The binding site on WhiB, a transcriptional regulator from Actinomycetota, posed a mixed chemical problem. Aromatic rings lay among charged side chains and exposed backbone, so a binder had to cover nonpolar surface without stranding polar groups away from water.

Target sequence: MMWRQQAACRDSDTNIFFPDSDAQAGPALAICAECPVRDACLEFALTTNQPDGIWGGATETQRRRLRRRRRQAA

Starting minibinder, 87 residues: SDHLSSKEAEAIIEKILGGEDELYKEMKKFAKENPGLSQLEVFVIFSRKQVKKVEKKVKHLSLKQRAKIKSVLGMQIMHFGQDIFNQ

Here is the predicted structure of the unmutated complex.
Amino acid sequence: MMWRQQAACRDSDTNIFFPDSDAQAGPALAICAECPVRDACLEFALTTNQPDGIWGGATETQRRRLRRRRRQAA
Amino acid sequence: SDHLSSKEAEAIIEKILGGEDELYKEMKKFAKENPGLSQLEVFVIFSRKQVKKVEKKVKHLSLKQRAKIKSVLGMQIMHFGQDIFNQ
Repeated sequence: MMWRQQAACRDSDTNIFFPDSDAQAGPALAICAECPVRDACLEFALTTNQPDGIWGGATETQRRRLRRRRRQAA
Repeated sequence: SDHLSSKEAEAIIEKILGGEDELYKEMKKFAKENPGLSQLEVFVIFSRKQVKKVEKKVKHLSLKQRAKIKSVLGMQIMHFGQDIFNQ
């Protein structure tokens, strides 16, 4: 079944994607960089306004900036 | 402290919504009942439904703990949706 190979984060400890600070996000960002569904994952997180975690290679801080940019482009 | 591990968040979700197998079956059923929705719409709408159920049961937790529970749930739903749509 292909779902186990779609998101690279599925093969990792979930805690990696909930670091205590952006300084500790490196391992999650490295995994997301290799993920074939990275863009779809980020889009889901932006659309649902995820309040925590690393999604599609983006920290919460980065997602706040992205959402602001989308509002300005509207 | 406000710390909540991912395993603790998963345990809370399981108590409220049932095990991952049951949640996956519910999402698969939701997708089948709504064939006009895009994949993203299935993920988003189903996620919002489950978050509403969980929010009612975790009002006593801190904002940080609730944020982690919501996002751990979101990650489970994202993974289930990949299974449903990439077979």

All structures and outcomes here were computed rather than measured, and real binding may differ. The binder met the target mainly through helices 1, 3 and 4. Each variant was made from the best design so far and compared with it, and mutations always refer to the binder.

## Variant 1: N86R

N86, in the binder's terminal loop, rested against target Q6. The N86R variant was dropped, being predicted to bind far worse. It had no reliable placement on the target, so contacts could not explain the loss.

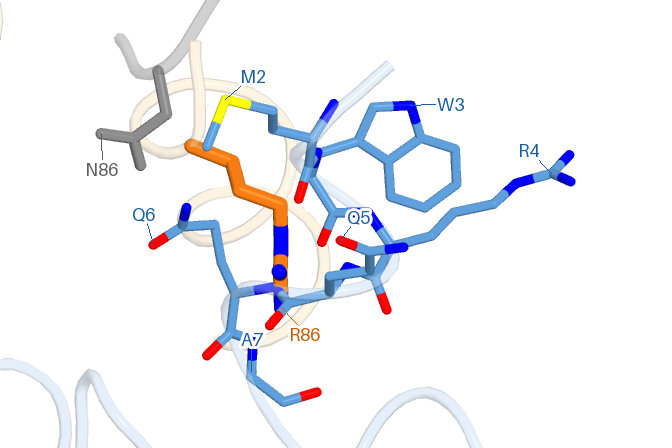
N86R overlaid on the earlier pose near target W3, R4 and Q6, with the old side chain gray, the new one orange and target residues blue. Dashes in these pictures mark polar contacts in a single prediction; the description keeps to bonds found in a majority of the models.

## Variant 2: N86Y

Here an aromatic ring replaced the same amide beside target Q6. Predicted binding after N86Y deteriorated sharply. The modelled complex was uncertain; perhaps this loop, in the starting design, had trouble accommodating residues as large as tyrosine or arginine.

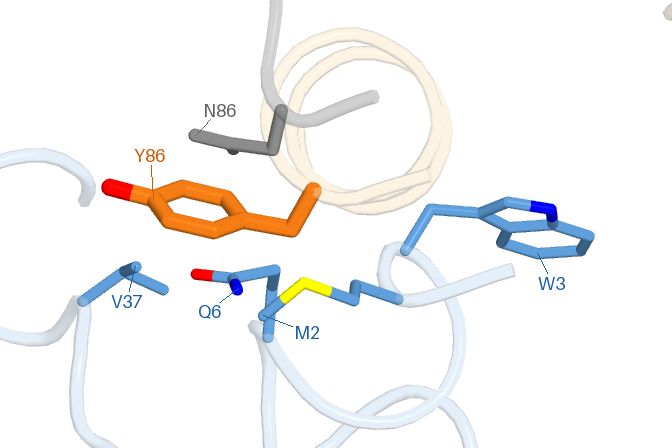
N86Y overlaid on the earlier pose near target W3, Q6 and V37.

## Variant 3: D83Y+N86H

D83, on helix 4, formed a salt bridge with target R10, while N86 touched target Q6. For D83Y+N86H, the computed verdict was strongly unfavorable. No dependable arrangement emerged. Losing the charge pair was a plausible cause, though the two mutations were not separated here.

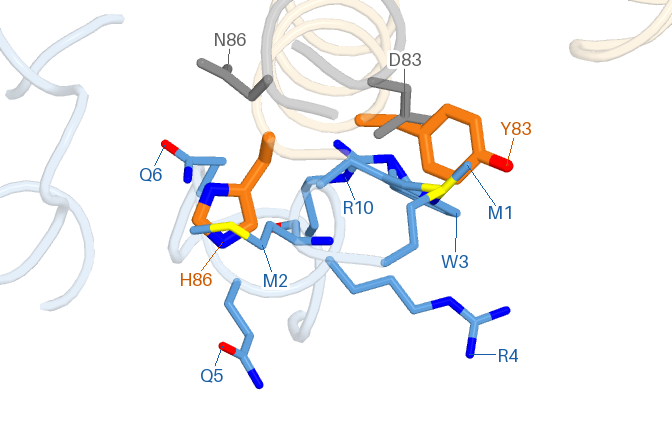
D83Y+N86H overlaid on the earlier pose near target Q6 and R10.

## Variant 4: S6R+M75S

S6, on helix 1, touched target T14 and hydrogen-bonded to target N15; M75, on helix 4, lay against target F18 and W55. The S6R+M75S variant was discarded, with far weaker binding expected. Its contacts were unresolved. Serine probably covered the two rings poorly, but the long arginine may also have interfered.

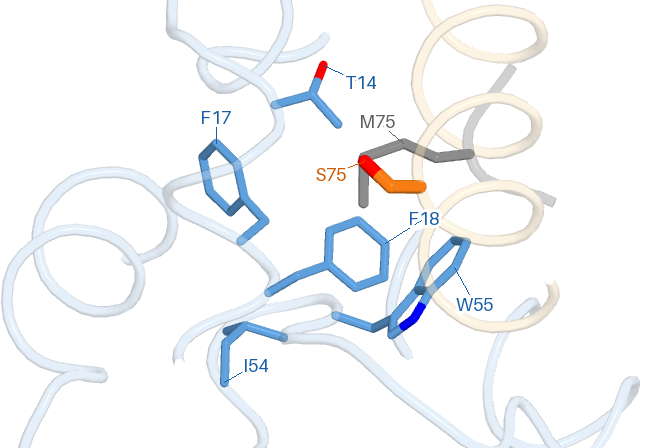
M75S overlaid on the earlier pose near target F17, F18 and W55.

## Variant 5: K68Q+D83E

On helix 4, K68 leaned on target F18 and D83 paired with target R10. Modelled binding after K68Q+D83E deteriorated greatly, and the binder could not be placed with confidence. Glutamate kept the charge, so its extra length, or the loss of lysine's hydrocarbon stem, may have been responsible.

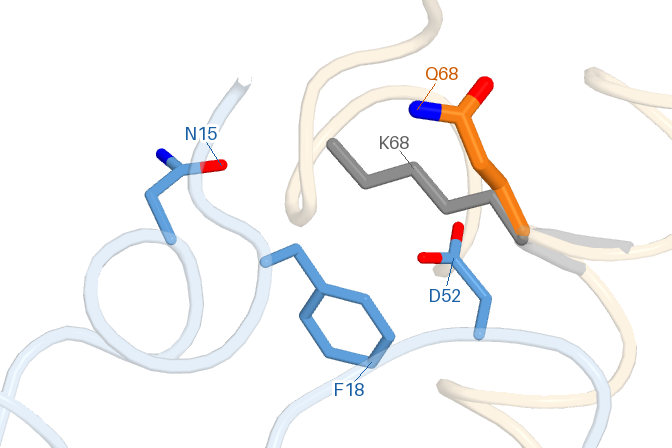
K68Q overlaid on the earlier pose near target N15, F18 and D52.

## Variant 6: E10S+L40F+A67L+Q87Y

Binder E10 grazed target T14, binder L40 grazed target E43, F44 and T47, and the terminal Q87 brushed target M1. A67, on helix 4, sat against target P51. The predicted verdict on these four mutations was strongly unfavorable. Added bulk may have crowded the interface, but no trustworthy complex was available to show it.

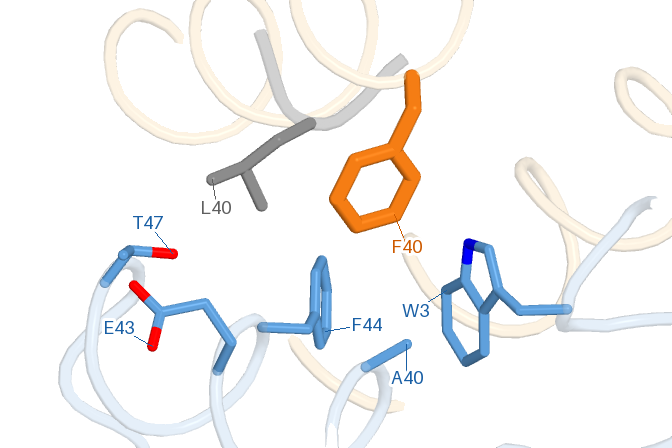
L40F with target E43, F44 and T47.

## Variant 7: S6V+E10M+A67G+M78Q

On helix 1, S6 contacted target T14 and N15, and E10 only skimmed T14. On helix 4, A67 met target P51, and M78 met target A40, C41 and F44. This variant was a keeper, predicted to bind better, and became the best design so far.

V6 gave up the hydrogen bonds to target N15 but kept both neighbors and reached target F18, while M10 settled against target T14. G67 barely reached target P51 and D52, and Q78 retained only target F44. Binder K70 gained a hydrogen bond to the backbone of target T48. Nonpolar contact from helix 1 may have outweighed the losses, although no mutation could be credited alone.

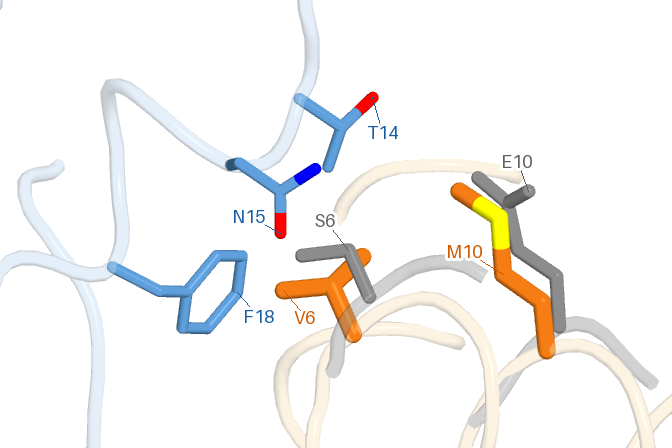
S6V+E10M with target T14, N15 and F18.

## Variant 8: N86H

N86 now only brushed target W3, R4 and Q5. Predicted binding after N86H remained comparable, and the mutation was not kept. H86 rested on target Q6 and binder Q82 reached target V37, apparently to little benefit. This tolerance hinted that D83Y had been the problem in variant 3, though the background differed.

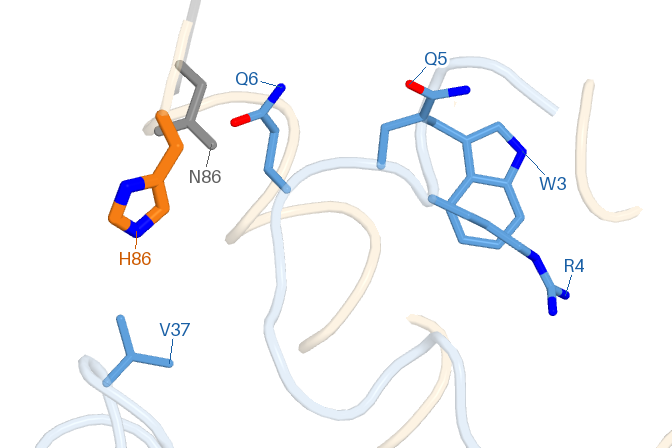
N86H with target W3, Q6 and V37.

## Variant 9: Q39F+R48Y

On helix 3, Q39 touched target W3, and R48 hydrogen-bonded to the backbone of target T47. For Q39F+R48Y, the computed verdict was strongly unfavorable. The binding geometry was unresolved. Either new ring may have fitted poorly where a flexible polar chain had been.

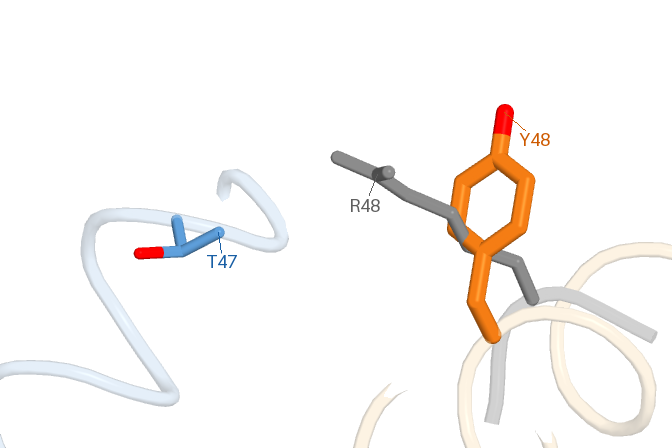
R48Y overlaid on the earlier pose near target T47.

## Variant 10: S71Q

S71, on helix 4, nestled against target F18 and D52, hydrogen-bonding to target Q50 and the D52 backbone. The S71Q variant was dropped, with far worse predicted binding and no reliable placement. Glutamine can also form hydrogen bonds, but it was probably too long to reproduce serine's close fit.

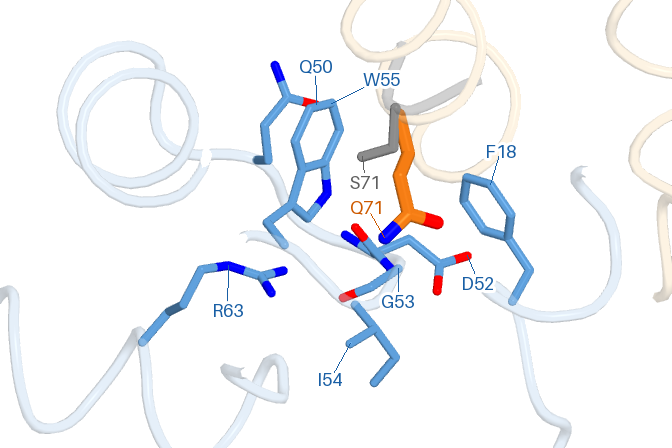
S71Q overlaid on the earlier pose near target F18, Q50 and D52.

## Variant 11: K68A

K68 lay against target F18. Expected binding after K68A deteriorated steeply, leaving the complex ill defined. This single mutation suggested that the long side chain mattered, probably because lysine's methylene groups can cover an aromatic ring that alanine cannot reach.

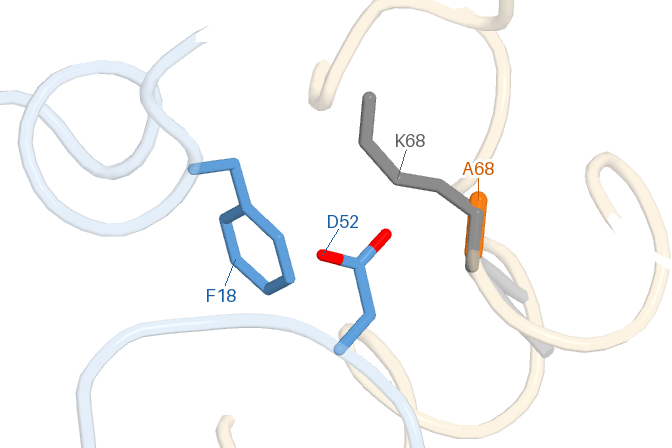
K68A overlaid on the earlier pose near target F18 and D52.

## Variant 12: F43M

F43, on helix 3, pressed against target F44. The predicted verdict on F43M was favorable, and it was carried forward. M43 kept that partner, while binder V44, Q78 and Q82 gained contact with target F44, C41 and V37, respectively. Flexible methionine may have let the neighboring residues settle closer than the rigid ring allowed.

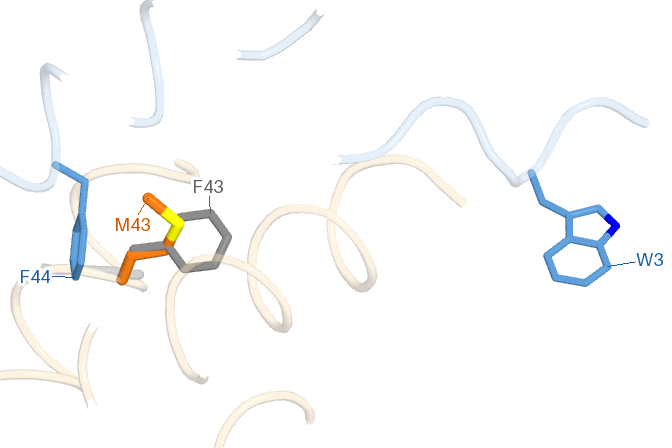
F43M with target W3 and F44.

## Variant 13: G67S+K68M+H79N+D83E

Along helix 4, G67 skimmed target P51 and D52, and K68 covered target F18. H79 touched target C9 and R10 and hydrogen-bonded to the R10 backbone, while D83 supplied the salt bridge. This variant was rejected, being modelled to bind far worse.

S67 met target P51, and M68 kept target F18 while adding a backbone hydrogen bond to target D52. However, N79 scarcely reached target R10, and E83 lay against target W3 instead. Releasing that arginine was the likeliest cause, although no mutation was isolated.

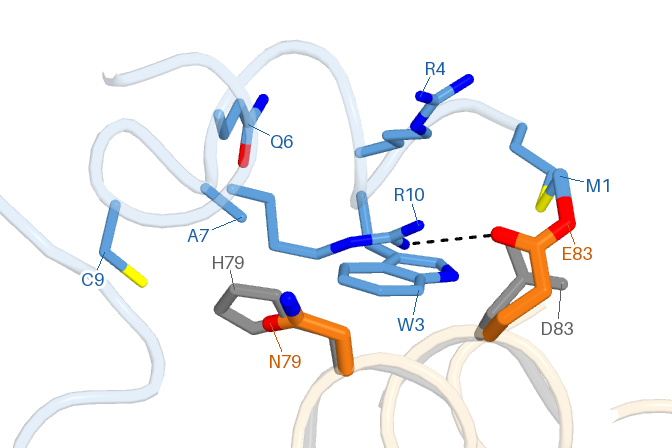
H79N+D83E with target W3, C9 and R10.

## Variant 14: K70Q+Q78F

On helix 4, K70 touched target P51 and hydrogen-bonded to the backbone of target T48; Q78 contacted target C41 and F44. Predicted binding after K70Q+Q78F improved, making this the best design so far.

F78 spread across target V37, A40, C41 and F44. Q70 kept target P51 but lost the hydrogen bond, and binder Q82 left target V37. A ring plausibly suited this nonpolar patch better than an amide, though K70Q may have contributed.

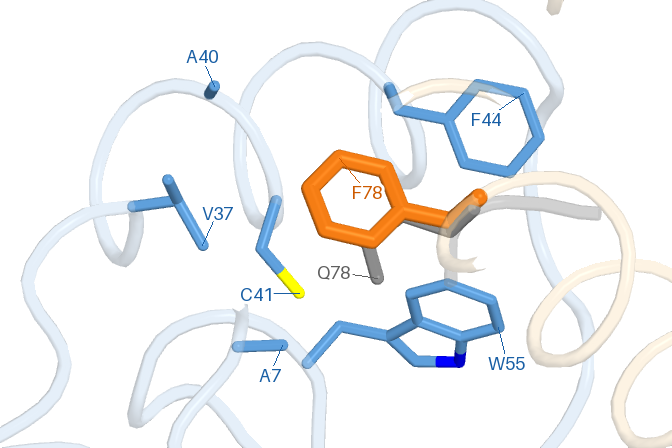
Q78F with target V37, A40, C41 and F44.

## Variant 15: M10L+V44Q

M10 rested on target T14, and V44, on helix 3, touched target F44, T47 and T48. For M10L+V44Q, the computed verdict was neutral, and neither was kept. L10 had no stable partner, while Q44 hydrogen-bonded to target T47 and touched target T48. Binder R48 lost its hydrogen bond, and binder N86 gained one to the backbone of target Q5. Gains and losses may have cancelled.

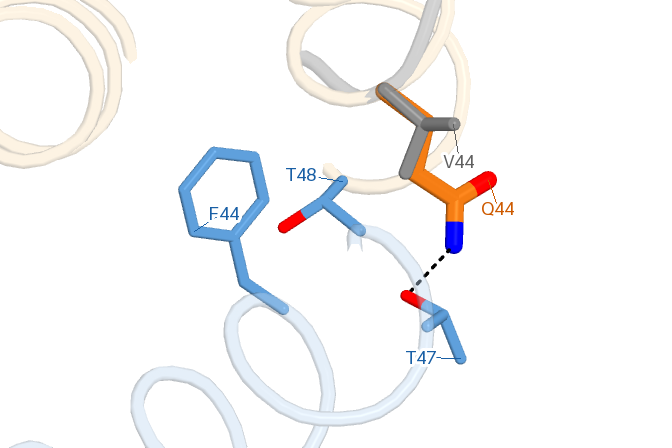
V44Q with target F44, T47 and T48.

## Variant 16: V6T+S71F

V6 touched target T14, N15 and F18, and S71 held its hydrogen bonds to target Q50 and D52. The V6T+S71F variant was dropped, with much poorer binding expected.

F71 contacted target F17, F18, G53 and W55, but the hydrogen bonds vanished and the binder shifted. T6 kept only target T14, and binder M10, V44 and V72 lost target T14, F44 and F18, respectively. As with S71Q, excess size at position 71 was a likely cause, though V6T may have shared the blame.

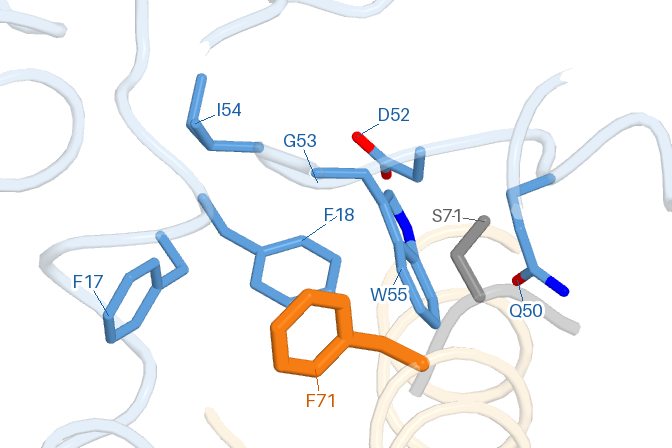
S71F with target F18, Q50, D52 and W55.

## Variant 17: R48K+F80L

R48 hydrogen-bonded to the backbone of target T47, whereas F80, on helix 4, made no lasting target contact. Predicted binding after R48K+F80L remained comparable, so the pair was not adopted. K48 only grazed target T47, L80 stayed out of contact, and binder M75 lost target F17. New hydrogen bonds from binder Q82 to the backbone of target Q5 and A7 may have compensated.

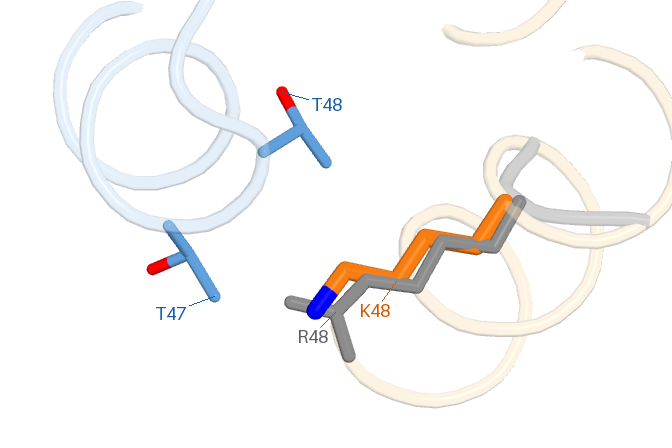
R48K with target T47 and T48.

## What the predictions favored

The best design overall was variant 14, carrying S6V+E10M+F43M+A67G+K70Q+M78F relative to the start. It was predicted to bind far better than the starting design, with a confidently modelled interface.

Final sequence: SDHLSVKEAMAIIEKILGGEDELYKEMKKFAKENPGLSQLEVMVIFSRKQVKKVEKKVKHLSLKQRGKIQSVLGMQIFHFGQDIFNQ

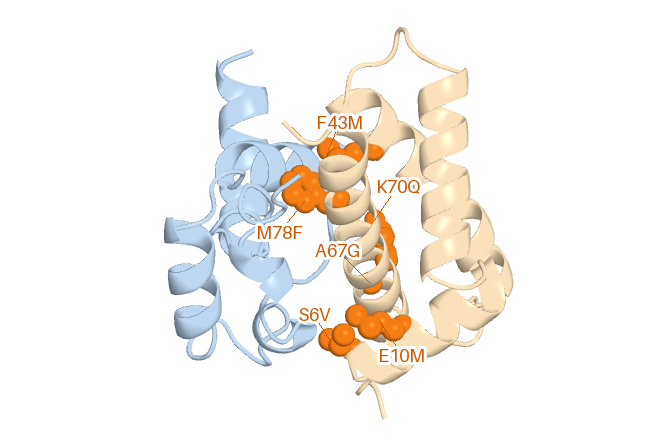
The final complex, with the target pale blue, the binder pale orange and side chains that differ from the start as orange spheres.

The predictions favored nonpolar cover for two patches. Around target F18, the binder used valines at 6 and 72, methionine at 75 and the long chain of K68, with M10 on target T14 nearby. Around target F44, it used flexible M43 and broad, aromatic F78, supported by L40, V44 and S47. Of the retained mutations, only F43M was tested alone.

The favored polar contacts appeared to depend on fit: a small serine at binder position 71 for target Q50 and the D52 backbone, and binder H79 and D83 for target R10. Binder positions 10, 44 and 48 tolerated some substitution. The changes to avoid were enlarging position 71, truncating 68 and, at least in the starting design, placing arginine or tyrosine at 86. Combined mutations also argued, less directly, against shortening M75 or disturbing the residues that held target R10.